# A minibinder for YjbR, edit by edit

The target was the YjbR protein from Actinomycetes.

Target sequence: MGTAMTWSEIEAFLLGFPDTEASTSWGMPGVKTGGRLVAWWRDQDDSPGCVAFKVDRAELDGLVEDSSTPYFTIEHFRKFDSNAVLVRPEDVDPDELREMLTDAWLVTAKPTVRKAWLAEHGDGG

Starting binder sequence: MKMTIKELRAEIRRLRRELKKQREIYERENSKYAEKIEKGGAKLEGWDSVQALADKVNNLEDEIEYAEEEIKELQ

Computed backbone of the complex, before any changes:
Amino acid sequence: MGTAMTWSEIEAFLLGFPDTEASTSWGMPGVKTGGRLVAWWRDQDDSPGCVAFKVDRAELDGLVEDSSTPYFTIEHFRKFDSNAVLVRPEDVDPDELREMLTDAWLVTAKPTVRKAWLAEHGDGG
Amino acid sequence: MKMTIKELRAEIRRLRRELKKQREIYERENSKYAEKIEKGGAKLEGWDSVQALADKVNNLEDEIEYAEEEIKELQ
């Protein structure tokens, strides 16, 4: 079991993808791709010590409704029909979190950028 | 199922009209929140709301790009 990822490590991992930049909006550090928010450090009373990140909407319910996963949602995300989930990094294997963050970038990236990346890294499972 | 180039162009025109509408909504609401942050009064709940609007805009942009790619493949 690896050491849990810090926000700095999550940020650095995501900045390795194309067209990414660090952002600080409304006091929450985050990473955007093509101006689109991929993940952010949402350390709030309803999500202490959590990273939020985008998921494929088809996967969303399976992740947050299954009590066996560490991924969850909050009333505010449900109210606005968000396609993001929350996790405490210490509750997930770092290698699994890297896979989830890769999928977060893929689902958020513009189709042309995603297609080009997959053509170069199509076996990056 | 299969759309002609003429039908794809009509769909792109429809999507562009909806995109313009949704962008105006997003820009207005995002600007309101940016101003509140500058003045120190912003609430976190509004951030999540503005991100949902951004997601709507992003989805429309993607639909247009997919339709444009399909036209290129038919030409």

Every structure and binding outcome here came from a prediction, not a measurement.

## Step 1: p.Asp55Gln

In the binder's second helix, p.Asp55Gln neutralized an aspartate that formed a salt bridge with target Lys54. With this edit, the binder was predicted to grip the target about as well as before, so the starting design remained the current lead. The glutamine could not be placed reliably, which left it unclear how the loss of charge was tolerated.

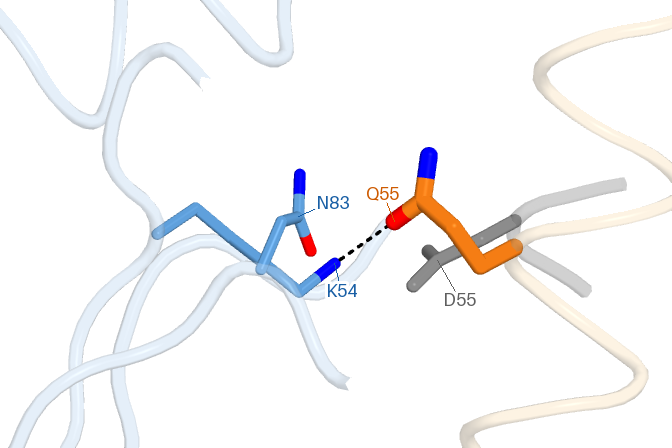
The p.Asp55Gln edit, with the old side chain in gray, the new one in orange, and target Lys54 and Asn83 in blue. In every panel, a dashed line is a polar contact in that particular model; the description keeps to bonds found in a majority of the models.

## Step 2: p.Trp47Phe

Earlier in that helix, p.Trp47Phe shrank an aromatic side chain lying against target Ser25, Trp26, Met28 and Leu37. Predicted affinity went up sharply, and this variant became the current lead. Phe47 kept those neighbors and also reached target Trp40, while binder Asp55 gained a hydrogen bond to the backbone of target Asn83. The smaller ring probably fitted this largely hydrophobic patch better, letting the helix settle against it.

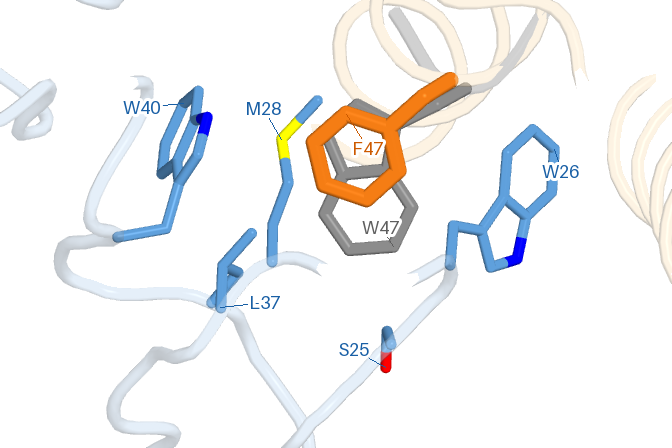
The p.Trp47Phe edit among target Ser25, Trp26, Met28, Leu37 and Trp40.

## Step 3: p.Ala34Ser and p.Gln51Met

This step paired p.Ala34Ser, at a first-helix position grazing target Trp26, with p.Gln51Met, at a second-helix position resting on target Leu37. Together they weakened predicted binding and were set aside. Both new side chains kept the old contacts, and binder Ala42 now met target Trp26. The contacts did not explain the loss, and neither edit could be blamed alone.

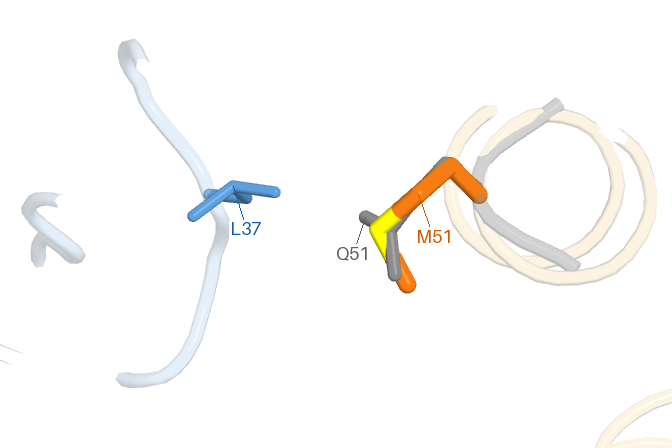
The p.Gln51Met edit beside target Leu37.

## Step 4: p.Leu44Tyr and p.Glu45Gln

Near the start of the second helix came p.Leu44Tyr and p.Glu45Gln. The leucine touched target Met28, Arg42 and Gln44; the glutamate lay against target His76 and Phe80 and paired with Lys79. The variant brought no predicted gain or loss, and the current lead stood. Tyr44 lost target Arg42, and Gln45 retained only target His76, suggesting that the missing contacts were either dispensable or offset by the larger ring.

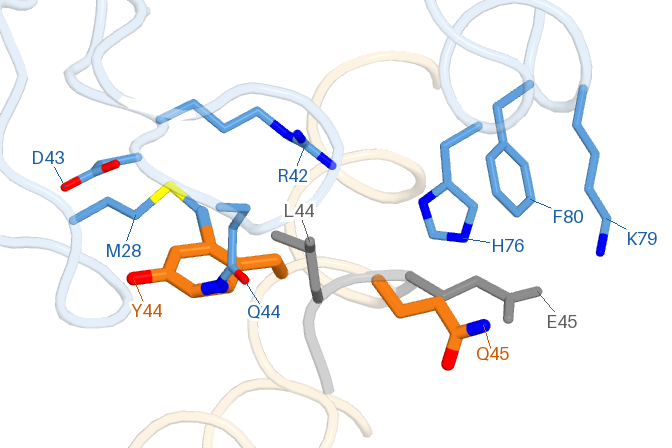
The p.Leu44Tyr and p.Glu45Gln edits with target Met28, Arg42, Gln44, His76, Lys79 and Phe80.

## Step 5: p.Asn59Glu

The edit p.Asn59Glu put a charge on the second helix where asparagine had only brushed target Asn83. Expected binding was on par with that of the current lead, which was retained. Glu59 formed a salt bridge with target Arg57, but hydrogen bonds from binder Asp55 to target Asn83 and from binder Asn58 to target Arg36 disappeared. The gain and the losses may have cancelled.

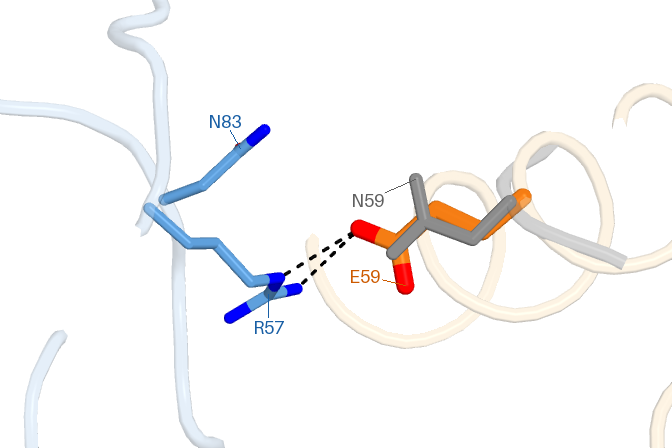
The p.Asn59Glu edit near target Arg57 and Asn83.

## Step 6: p.Glu45Met and p.Asp62Thr

Two second-helix acids were replaced through p.Glu45Met and p.Asp62Thr. Glu45 contacted target His76, Lys79 and Phe80, while Asp62 made a salt bridge with target Arg36 and sat against Pro111. With both edits in place, the binder was predicted to fall far short of the current lead. Met45 kept only target His76, and Thr62 offered just a hydrogen bond to target Arg36. Binder Asn58, Glu65 and Tyr66 also lost hydrogen bonds. Disruption of this polar network was a plausible cause, though the edits were not separated.

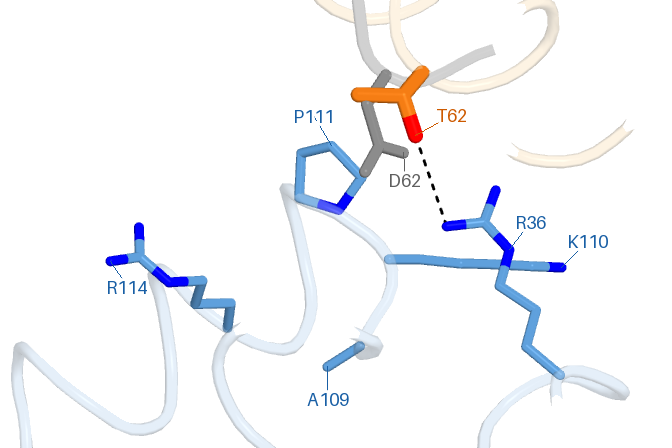
The p.Asp62Thr edit with target Arg36, Pro111 and Arg114.

## Step 7: p.Asp62Phe

On its own, p.Asp62Phe put an aromatic ring in place of the carboxylate beside target Arg36 and Pro111. The modelled grip on the target was far worse, and the edit was dropped. No dependable geometry emerged for Phe62, but a bulky, uncharged ring cannot preserve a salt bridge and probably suited this basic patch poorly.

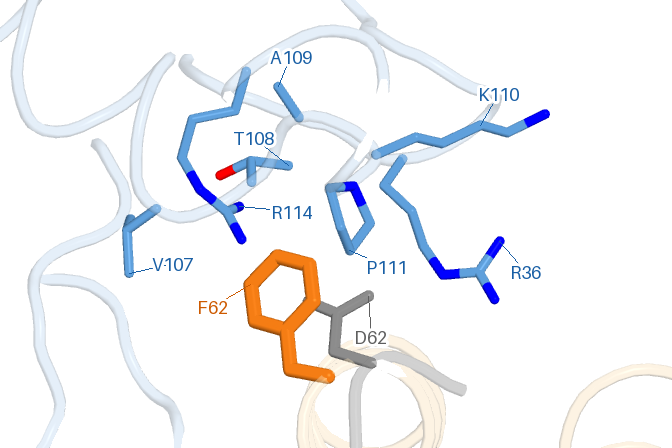
The p.Asp62Phe edit near target Arg36, Lys110, Pro111 and Arg114.

## Step 8: p.Asn58Glu

One helical turn earlier, p.Asn58Glu replaced an asparagine that leaned on target Arg36 and hydrogen-bonded to it. Predicted affinity stayed about the same, so the current lead was unchanged. Glu58 still lay against that arginine but exchanged the hydrogen bond for a salt bridge with target Lys54, apparently an even trade between polar interactions.

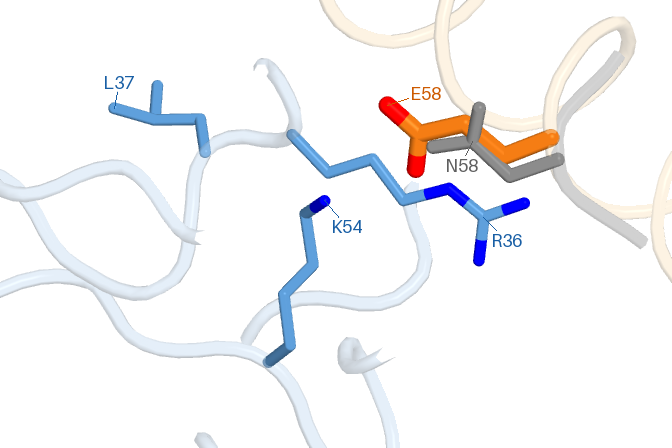
The p.Asn58Glu edit with target Arg36, Leu37 and Lys54.

## Step 9: p.Gln51Ala

The edit p.Gln51Ala cut the glutamine resting on target Leu37 back to a methyl group. It had no appreciable effect on computed binding and was not carried forward. Ala51 made only glancing contact with target Leu37 and Lys54, while binder Ala52 picked up target Ser82. The glutamine's amide therefore seemed to contribute little.

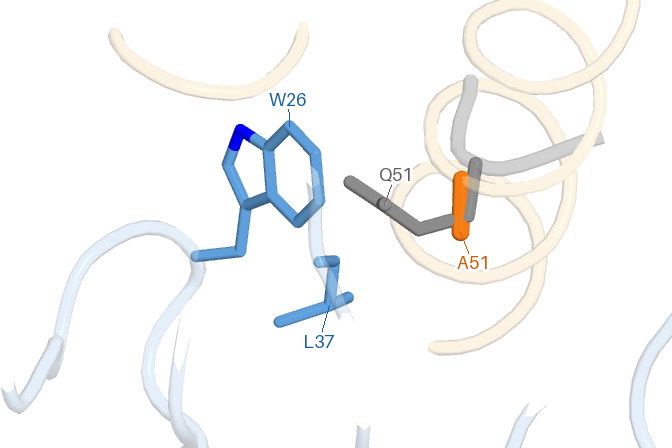
The p.Gln51Ala edit beside target Trp26 and Leu37.

## Step 10: p.Asn30Ala and p.Leu44Ile

In the first helix, p.Asn30Ala changed a residue that skimmed target Trp26; in the second, p.Leu44Ile reshaped one touching target Met28, Arg42 and Gln44. This variant was a keeper, predicted to bind better, and became the current lead. Ala30 settled against target Trp26, Ile44 kept target Met28 and Gln44, and binder Asp48 gained contact with target Phe80. A small, helix-favoring alanine may have suited the indole surface better than an amide, but the credit belonged to the pair.

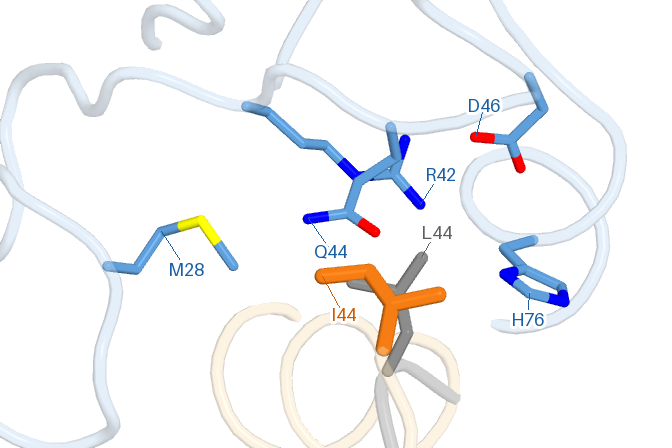
The p.Leu44Ile edit with target Met28, Arg42 and Gln44.

## Step 11: p.Gln51Phe

Next, p.Gln51Phe substituted a rigid ring for the glutamine on target Leu37. Binding was expected to be weaker than the current lead's, so glutamine stayed. Phe51 reached target Leu37 and Trp40, and binder Glu69 paired with target Lys115. However, binder Glu45 lost target Lys79, and both it and binder Asp48 parted from target Phe80. Since alanine was tolerated and the methionine-containing variant also slipped, hydrophobic bulk here may have disturbed the seating of the helix.

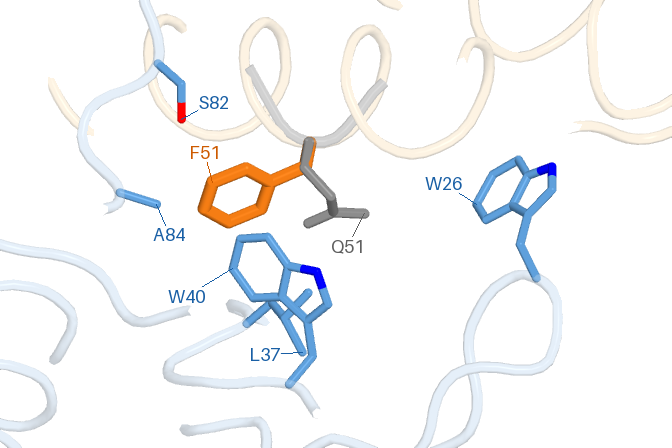
The p.Gln51Phe edit among target Trp26, Leu37, Trp40 and Ser82.

## Step 12: p.Asn58Ile

The edit p.Asn58Ile removed the amide that hydrogen-bonded to target Arg36. With isoleucine in place, the binder greatly underperformed the current lead in the prediction. Ile58 still touched the arginine, whose hydrogen bond passed to binder Asn59. Target Phe80 met binder Leu53 but lost binder Glu45 and Asp48, and the salt bridge to target Lys79 broke. Given that glutamate was tolerated, this position probably needed a polar side chain beside the target's positive charges.

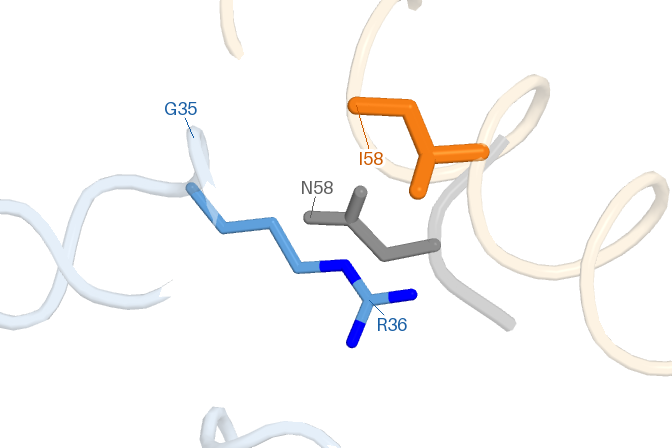
The p.Asn58Ile edit beside target Gly35 and Arg36.

## Step 13: p.Asp62Glu

With p.Asp62Glu, the acid contacting target Arg36 and Pro111 grew by one methylene. This binder was predicted to hold the target far less well, and aspartate was retained. The glutamate's placement was too uncertain to read contacts from. Taken with the threonine and phenylalanine variants, the result suggested that charge alone was insufficient and that aspartate's short reach mattered.

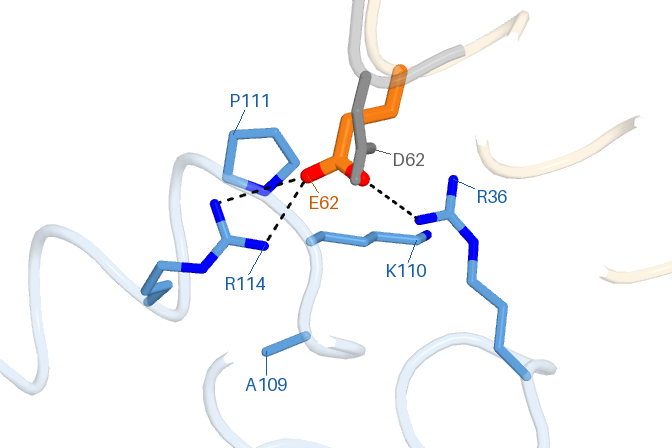
The p.Asp62Glu edit with target Arg36, Pro111 and Arg114.

## Step 14: p.Ser49Tyr

In the second helix, p.Ser49Tyr enlarged a small residue lying against target Phe80. Predicted affinity rose, making this variant the current lead. Tyr49 kept the same partner, and farther along, binder Asp62 added a salt bridge with target Arg114. The tyrosine likely offered the target's ring a broader packing surface than serine could, though the distant ion pair may also have helped.

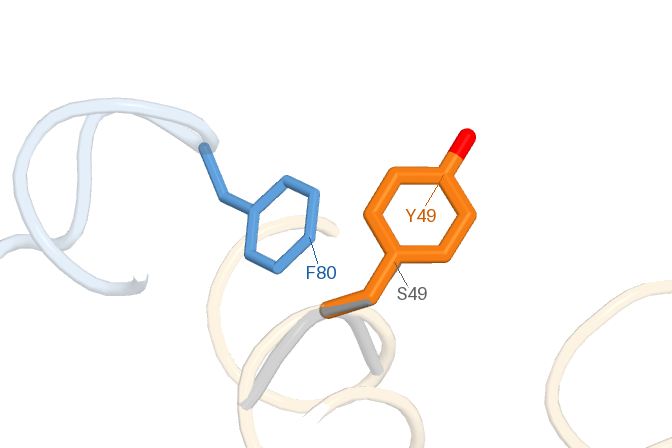
The p.Ser49Tyr edit beside target Phe80.

## Step 15: p.Asp48Trp

Next door, p.Asp48Trp replaced an aspartate that formed a salt bridge with target Arg42, hydrogen-bonded to target His76, and nestled against that residue, Phe77 and Phe80. The edit severely weakened modelled binding and was discarded. Trp48 spread across target Met28, Leu37, Trp40, His76 and Phe80 but made neither polar interaction. Although binder Tyr33 gained a hydrogen bond to target Trp26, binder Ile37, Ile44 and Glu45 lost contacts. The added hydrophobic surface apparently could not make up for a well-placed charge.

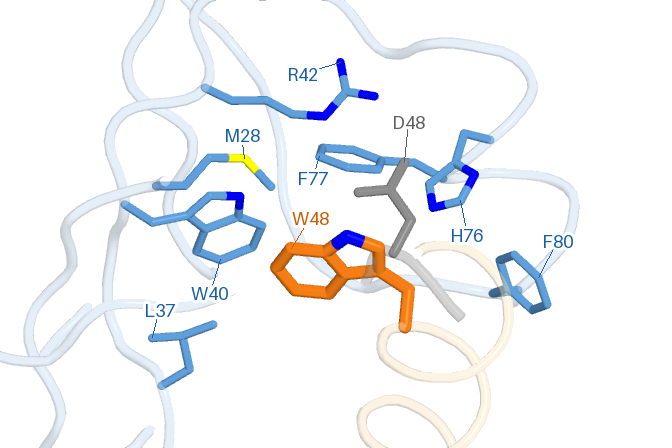
The p.Asp48Trp edit among target Met28, Leu37, Trp40, Arg42, His76, Phe77 and Phe80.

## Step 16: p.Asp55Leu

The edit p.Asp55Leu replaced the aspartate that paired with target Lys54 and hydrogen-bonded to the backbone of target Asn83. This variant was one to drop, with far worse predicted binding. Leu55 could not be positioned with confidence. Because glutamine had been tolerated, albeit in the starting design, losing the ability to hydrogen-bond seemed a likelier cause than losing the charge alone.

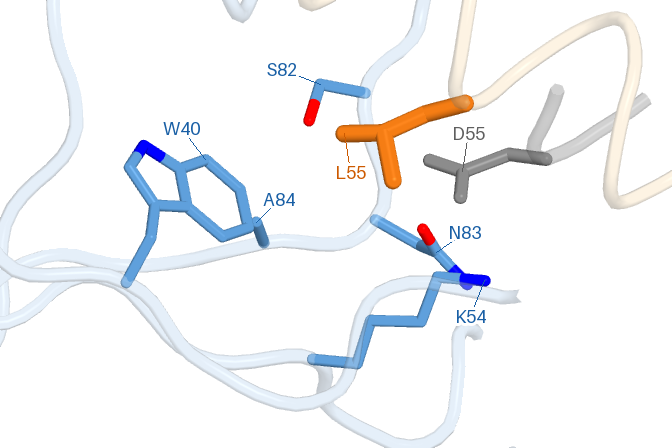
The p.Asp55Leu edit near target Trp40, Lys54 and Asn83.

## The resulting design

The best design was the step 14 variant, carrying p.Asn30Ala, p.Leu44Ile, p.Trp47Phe and p.Ser49Tyr. It was predicted to bind far better than the start, with a confidently modelled interface.

Final binder sequence: MKMTIKELRAEIRRLRRELKKQREIYEREASKYAEKIEKGGAKIEGFDYVQALADKVNNLEDEIEYAEEEIKELQ

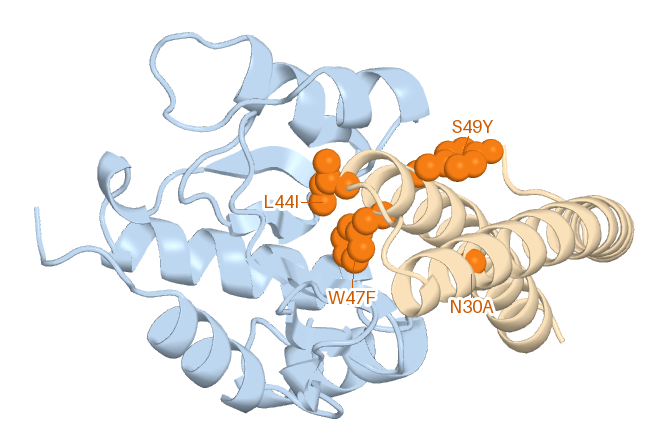
The whole final complex, with the target in pale blue, the binder in pale orange, and side chains that differ from the start as orange spheres.

## What this target wants from a binder

The predictions favored a second helix with well-fitted nonpolar packing at one end and a polar network toward the other. Phenylalanine suited binder position 47, against target Trp26, Met28, Leu37 and Trp40, and tyrosine suited position 49, against target Phe80. Binder Ala30 and Ile44 were favored as a pair, with Ala30 joining Tyr33 and Ile37 of the first helix around target Trp26.

Among the binder's polar positions, the predictions favored aspartate at 48, facing target Arg42 and His76, and at 62, facing target Arg36 and Arg114. Positions 55 and 58 accepted the other polar side chains tried. Binder Glu61, Glu65, Tyr66 and Glu69 extended this network in the model but were never varied.

The changes to avoid were hydrophobic replacements at binder positions 48, 55, 58 and 62, a bulky nonpolar group at 51, and even a slightly longer acid at 62.